The binder covers a broad surface on a mandelate racemase/muconate lactonizing enzyme N-terminal domain-containing protein from unclassified Elusimicrobiota. This surface includes an exposed strand edge and neighbouring helices, where leucines and tyrosines lie among charged side chains. The binder has 67 residues and three helices, and its loop between helices 2 and 3 pairs with the target strand.

Target sequence: MLTDIKIKEIRVDFKEEKFRLPLKFGTGVIKYITLMTAKAVVENGRGKVAEGYGNILLSDIWGFPSTCLTHEERDKAMRQVGIAYANLVENHREISHPINIYLETKTELGGISESVSKKLNLKEEMPLLGALVCASPIDAALHDAFGKVNEISTYDGYGPKFMDKHLGYLLGQKYKGKYIANLQ

Starting binder: RLSLTERILAIEASLFPIFAEIQSKKSLDDDEKEEILKKALKIMKDAEKKGVPVSGFSVVFALLEQR

Co-folded model of the target and the binder:
Amino acid sequence: MLTDIKIKEIRVDFKEEKFRLPLKFGTGVIKYITLMTAKAVVENGRGKVAEGYGNILLSDIWGFPSTCLTHEERDKAMRQVGIAYANLVENHREISHPINIYLETKTELGGISESVSKKLNLKEEMPLLGALVCASPIDAALHDAFGKVNEISTYDGYGPKFMDKHLGYLLGQKYKGKYIANLQ
Amino acid sequence: RLSLTERILAIEASLFPIFAEIQSKKSLDDDEKEEILKKALKIMKDAEKKGVPVSGFSVVFALLEQR
């Protein structure tokens, strides 16, 4: 389809955000969380180029809870999973819809997470939710860029007008012929 | 005046409990999955209208696939 995209660039950036929480007895506790930002640069079949963005807070409380790993260990692991997934997606060569790119690359996410855990000698492996959180800004950036390059709302891009894969490819046979854009 | 980070945090406060809801269930039928998708989609559409480029929609798909 002329609306399908070729990936020209994926970049990820990390910014540490500091929170100060009120404490009993007048002391402050600084809580750190990483903002992960992904940028995707894409070109459609009409030669139009656009940029898209995705952001998530790399919340280890939600994505990588642990009683034995520090915040710093979990944050480092989450950043490295995000970088590795970004590199995988940037090397995706086929012109396709962001959903097709996601379906093809998500199969590697478990291996990426395992490799990072081994490289860092972590005592616990990252749960699936943690890996999914780390990958999600890249997917969001691609969908945002797809909408911008084709001059549509991001969530209109999940319809049968723009994608050849219905919800059955994401959720299983029972969703055959259903599309996210048709959900109200 | 909310910063970009604060605006993202506000959206994630609604979105991450959806992740927890899916994970807390042993199984979900088709109607339950569809209602969860609708809830998540509304959050994401509202964020787009506010110009907040938040992520996490793909997490919902992946978690629902396992149920």
């Amino acid at each position: 389809m002329l609306t399908d995209i070729k990936i020209k660039e994926i970049r990820v950036d990390f910014k540490e955000e500091k929170f100060r929480l009120p404490l009993k007895f007048g002391t402050g506790v600084i809580k750190y969380i990483t903002l992960m930002t992904a940028k995707a640069v894409v070109e459609n079949g009409r030669g139009k180029v656009a940029e898209g963005y995705g952001n998530i807070l790399l919340s280890d409380i939600w994505g990588f809870p642990s009683t034995c790993l520090t915040h710093e260990e979990r944050d480092k692991a989450m950043r490295q999973v995000g970088i590795a997934y970004a590199n995988l997606v940037e090397n995706h060569r086929e012109i396709s819809h962001p959903i097709n790119i996601y379906l093809e690359t998500k199969t590697e996410l478990g291996g990426i997470s395992e490799s990072v855990s081994k490289k860092l000698n972590l005592k616990e492996e990252m749960p699936l939710l943690g890996a999914l959180v780390c990958a999600s800004p890249i997917d969001a950036a691609l969908h945002d860029a797809f909408g911008k390059v084709n001059e549509i709302s991001t969530y209109d891009g999940y319809g049968p007008k723009f994608m050849d894969k219905h919800l059955g490819y994401l959720l299983g046979q029972k969703y055959k012929g259903k599309y996210i854009a048709n959900l109200q | 005046r909310l910063s970009l980070t604060e605006r993202i945090l506000a959206i994630e406060a609604s979105l991450f409990p959806i992740f927890a809801e899916i994970q807390s269930k042993k199984s979900l039928d088709d109607d339950e999955k569809e209602e969860i998708l609708k809830k998540a989609l509304k959050i994401m559409k509202d964020a787009e209208k506010k110009g907040v480029p938040v992520s996490g929609f793909s997490v919902v798909f992946a978690l629902l696939e396992q149920r």

All structures and effects here are computed, not measured: each outcome rests on how a structure prediction model rates the interface. Mutations are always in the binder, and each candidate is built from and compared with the current lead, initially the starting binder.

## Candidate 1: Thr5Val

Thr5Val is predicted to be very damaging. In helix 1, threonine rests against target Glu17. Valine keeps that contact and adds target Leu57, but replaces a hydroxyl with a methyl, which may suit the neighbouring carboxylate less well.

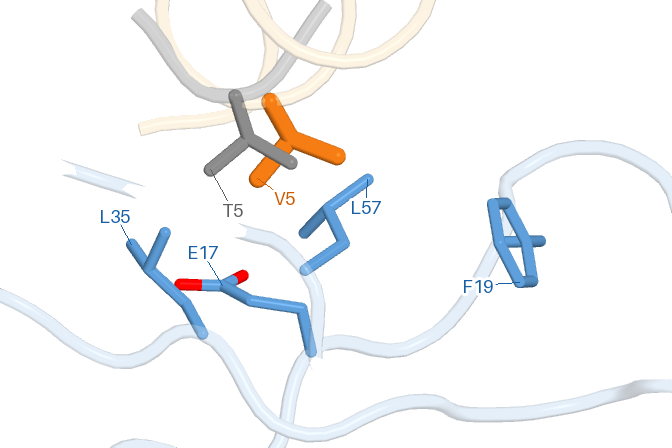
Thr5Val with target Glu17 and Leu57, showing the old side chain in gray, the new one in orange and target residues in blue. Each close-up shows one of several predicted models, with close polar atoms joined by dashes; the text counts only contacts that most of the models share.

## Candidate 2: Glu12Pro + Gly56Leu + Ser58His + Ala62Ser

With Glu12Pro + Gly56Leu + Ser58His + Ala62Ser, the design is predicted to bind far more weakly. Proline loses the glutamate's hydrogen bond to the backbone of target Leu57 and may distort helix 1. In helix 3, histidine gains a hydrogen bond to target Tyr85, leucine finds no steady partner, and the new serine stays against target Leu132. No single mutation can be blamed.

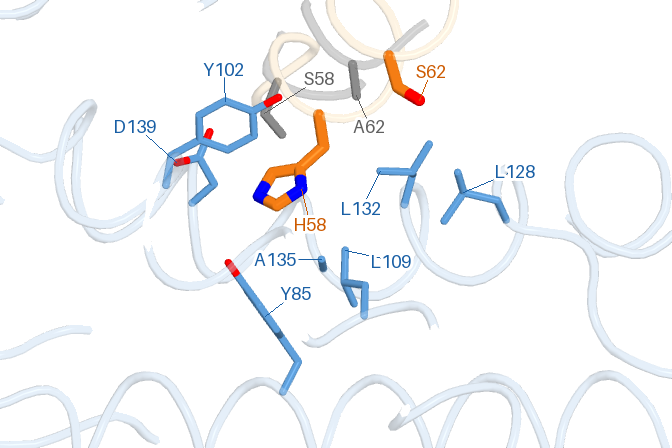
Ser58His and Ala62Ser with target Tyr85, Tyr102, Leu132 and Asp139.

## Candidate 3: Phe16Ile + Lys38Tyr + Ala62Glu + Gln66Tyr

The predicted effect of Phe16Ile + Lys38Tyr + Ala62Glu + Gln66Tyr is strongly negative. Glutamate gains a salt bridge to target Lys106 and a hydrogen bond to target Tyr102, and both new tyrosines keep their predecessors' partners. Isoleucine, however, gives up most of phenylalanine's packing against target Ile56 and Trp62. That loss may outweigh the gains, though it is not tested alone.

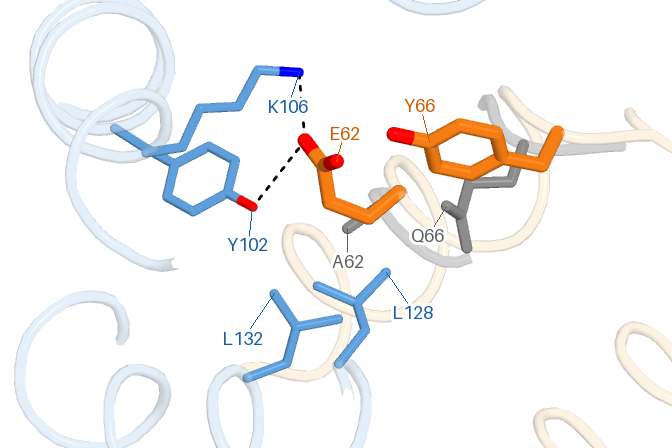
Ala62Glu and Gln66Tyr with target Tyr102, Lys106, Leu128 and Leu132.

## Candidate 4: Phe57Tyr

Phe57Tyr is predicted to weaken binding greatly. This helix 3 ring originally touches target Tyr155, Tyr158 and Ile180, and adding a hydroxyl costs it the Tyr158 contact. The polar tip may fit poorly in this arrangement of the interface.

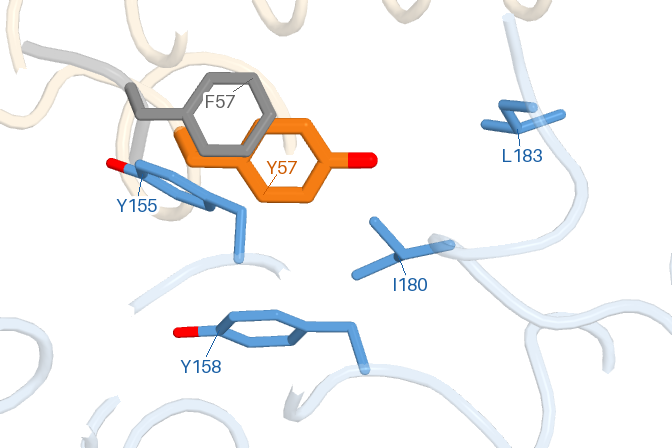
Phe57Tyr with target Tyr155, Tyr158 and Ile180.

## Candidate 5: Ala20Phe

Ala20Phe has a large negative predicted effect. Alanine in helix 1 only grazes target Trp62, whereas phenylalanine lies against both it and target Leu129. The added hydrophobic packing looks reasonable and does not explain the result.

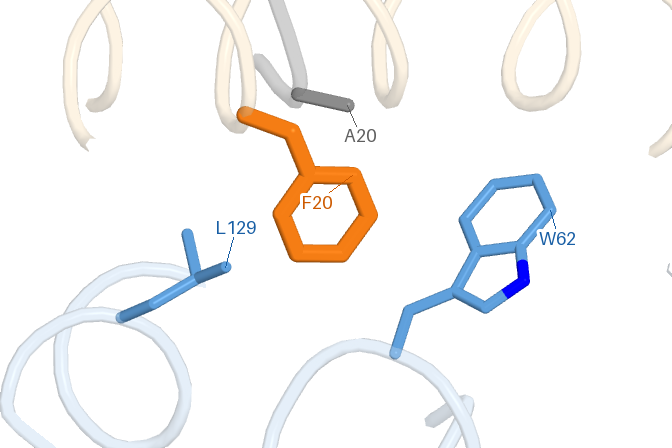
Ala20Phe with target Trp62 and Leu129.

## Candidate 6: Glu12Gln

The Glu12Gln design is predicted to bind more weakly. The neutral amide preserves the hydrogen bond to the backbone of target Leu57 but loses contact with target Ile56. A small shift in how helix 1 sits in this design may be responsible.

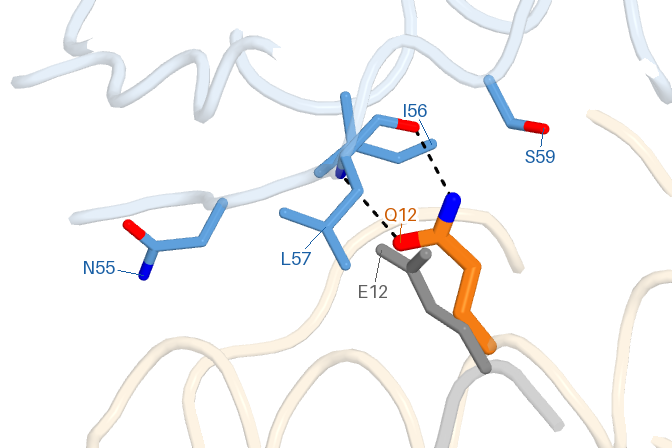
Glu12Gln with target Ile56 and Leu57.

## Candidate 7: Leu37Ala

Leu37Ala is predicted to be highly damaging. Leucine in helix 2 meets target Leu183, which alanine can hardly reach, and binder Leu41 also loses target Ile180. This nonpolar patch probably needs a longer side chain to cover it.

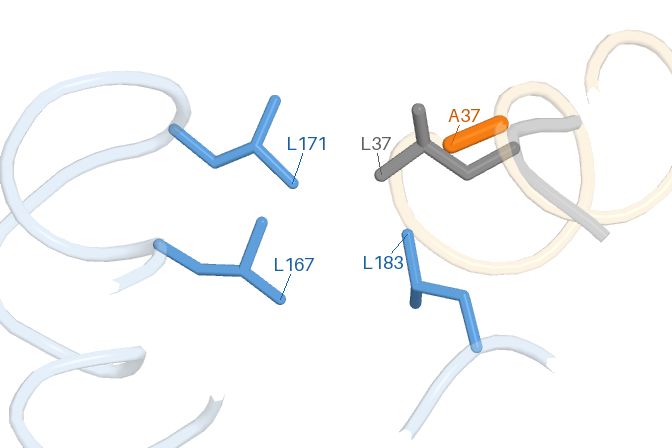
Leu37Ala with target Leu167, Leu171 and Leu183.

## Candidate 8: Pro17Val

For Pro17Val, much weaker binding is predicted. Proline only brushes target Trp62, and valine makes no lasting contact. Proline's value may lie in shaping helix 1, since its ring restricts the backbone.

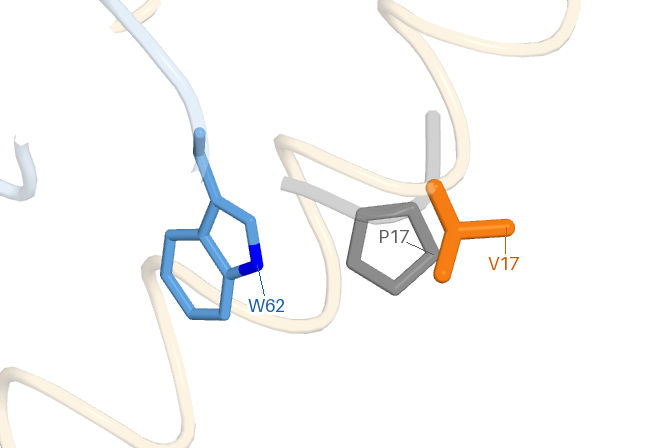
Pro17Val with target Trp62.

## Candidate 9: Val54Met

The predicted effect of Val54Met is sharply negative. Either side chain at this loop position only skims target Asn55 and Ala140, so direct contacts offer little explanation. Branched valine may hold the loop extended better than flexible methionine.

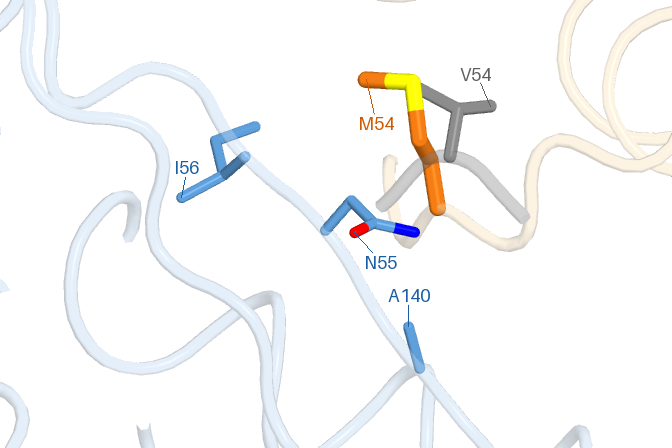
Val54Met with target Asn55, Ile56 and Ala140.

## Candidate 10: Lys33Arg

With Lys33Arg, the design is predicted to bind much more weakly. Lysine in helix 2 leans on target Tyr175, while arginine makes only glancing contact there. The salt bridge from binder Glu34 to target Lys178 also disappears. Keeping the charge does not guarantee keeping the fit.

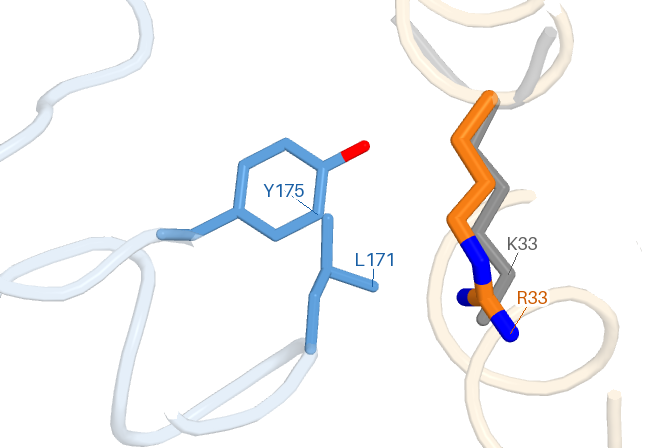
Lys33Arg with target Leu171 and Tyr175.

## Candidate 11: Ala62Tyr

Ala62Tyr is predicted to be severely damaging. Tyrosine keeps alanine's contact with target Leu132 and adds Leu128, but helix 1 loses contacts with target Ile56 and Leu129. The bulky ring may change how the whole binder sits.

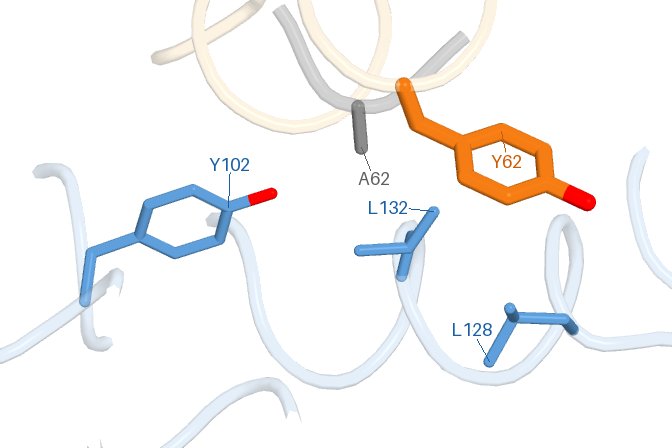
Ala62Tyr with target Tyr102, Leu128 and Leu132.

## Candidate 12: Lys33Glu

Lys33Glu carries a strongly negative predicted effect. Glutamate trades lysine's packing for a salt bridge to target Lys174 and a hydrogen bond to target Tyr175. Meanwhile, binder Asp30 loses that tyrosine and binder Glu34 loses its salt bridge. As with arginine, disturbing the local network may be the cost.

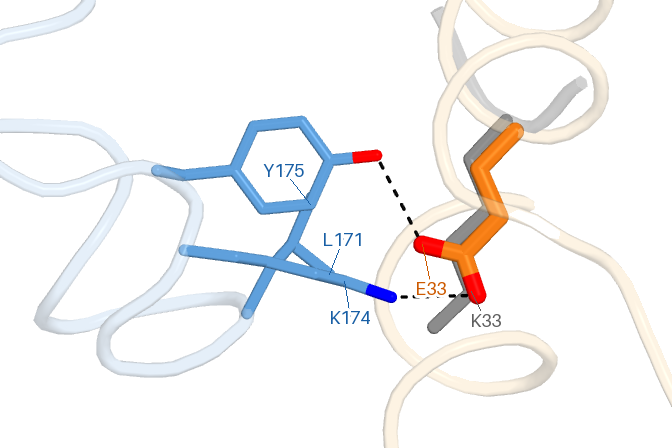
Lys33Glu with target Lys174 and Tyr175.

## Candidate 13: Ile8Val + Ile43Val + Phe57Tyr + Ser58Pro

Ile8Val + Ile43Val + Phe57Tyr + Ser58Pro is predicted to be advantageous, and all four mutations pass into the current lead. In helix 1, Val8 touches target Leu35, Ile56 and Leu57 as well as isoleucine's partner, Asn55. Binder position 43 has no steady target contact before or after.

Pro58 keeps serine's contacts with target Tyr102 and Asp139 and adds Leu132 and Ser136. It lies near the start of helix 3, where proline is usually easier to accommodate than in mid-helix. Binder Tyr57 exchanges target Tyr158 for Ile99 and His143. Because Phe57Tyr alone is predicted to be very damaging, its companions seem to accommodate or outweigh it, but none can be credited individually.

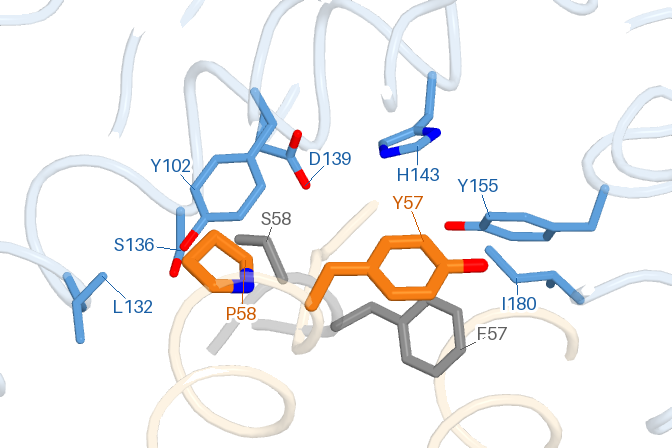
Phe57Tyr and Ser58Pro with target Tyr102, Leu132, Asp139 and His143.

## Candidate 14: Glu48His

The Glu48His design is predicted to bind more tightly and becomes the current lead. Glutamate in helix 2 hydrogen-bonds to target Thr154 but sits near the like charge of target Asp144. Histidine hydrogen-bonds to both and rests against target Tyr155, plausibly turning a repulsion into an attraction. Binder Tyr57 also gains a hydrogen bond to target Tyr158.

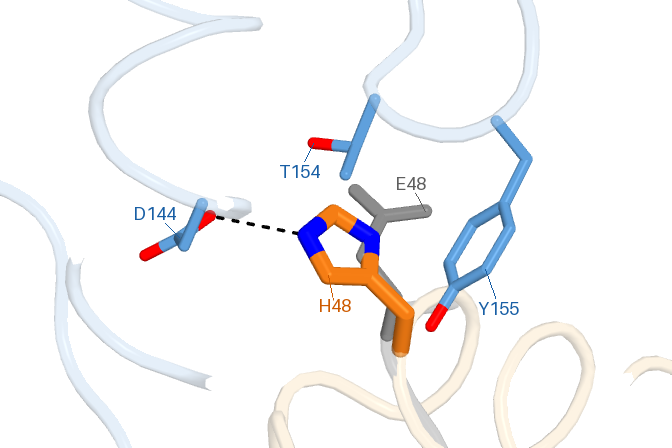
Glu48His with target Asp144, Thr154 and Tyr155.

## Candidate 15: Glu12Gln

Glu12Gln is predicted to be tolerated, with essentially no change, and the current lead keeps glutamate. Glutamine retains the hydrogen bond to the backbone of target Leu57 and gains contact with target Ile56, the residue it loses in candidate 6. That difference may explain why one mutation fares differently in two backgrounds.

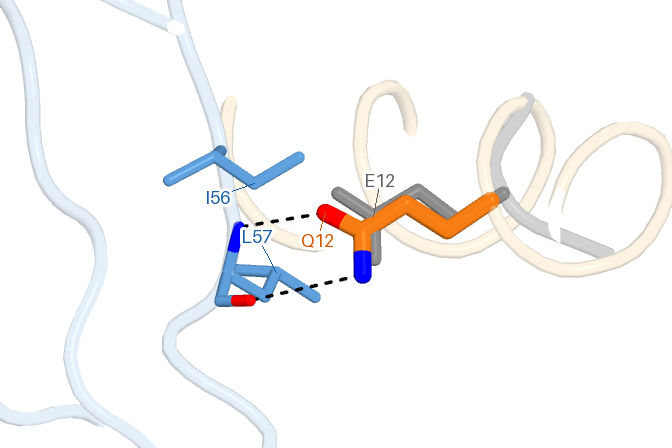
Glu12Gln with target Ile56 and Leu57.

## Candidate 16: Pro53Ile

The predicted effect of Pro53Ile is about neutral, and it is not carried forward. Isoleucine keeps proline's contacts with target Tyr53 and Asp144 and adds Gly54 and Ala140. The loop's backbone hydrogen bonds to target Asn55 persist and may matter more than the side chain.

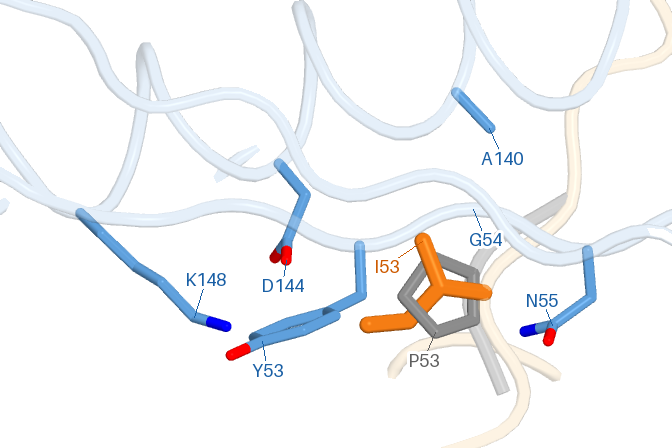
Pro53Ile with target Tyr53, Asn55, Ala140 and Asp144.

## What the predictions favor

The best design is candidate 14, which carries Ile8Val + Ile43Val + Glu48His + Phe57Tyr + Ser58Pro. It is predicted to bind far more tightly than the starting binder, and its interface is modelled with confidence.

Final binder: RLSLTERVLAIEASLFPIFAEIQSKKSLDDDEKEEILKKALKVMKDAHKKGVPVSGYPVVFALLEQR

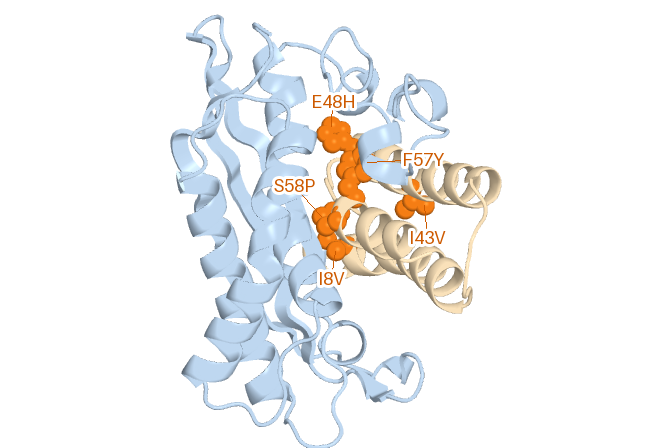
The final complex, with the target in pale blue, the binder in pale orange and side chains that differ from the start as orange spheres.

Along helix 1, the predictions favor threonine at 5 beside target Glu17, nonpolar residues at 8 and 9 against target Leu57, a hydrogen-bonding side chain at 12, and aromatic rings at 16 and 19 against target Trp62. In helix 2, they favor leucine at 37 over target Leu183 and histidine instead of an acid at 48, beside target Asp144. The loop is best kept paired with target Asn55, with either proline or isoleucine at 53. In helix 3, tyrosine at 57 and proline at 58 are favored as part of a combination that includes valines at 8 and 43.

Judged on the starting binder, the changes to avoid are added bulk at 20, 54 or 62, shortening Leu37, replacing Pro17 or Lys33, and making Phe57Tyr alone. Several of these add local contacts yet are predicted to weaken binding, so each new contact needs weighing against what it disturbs.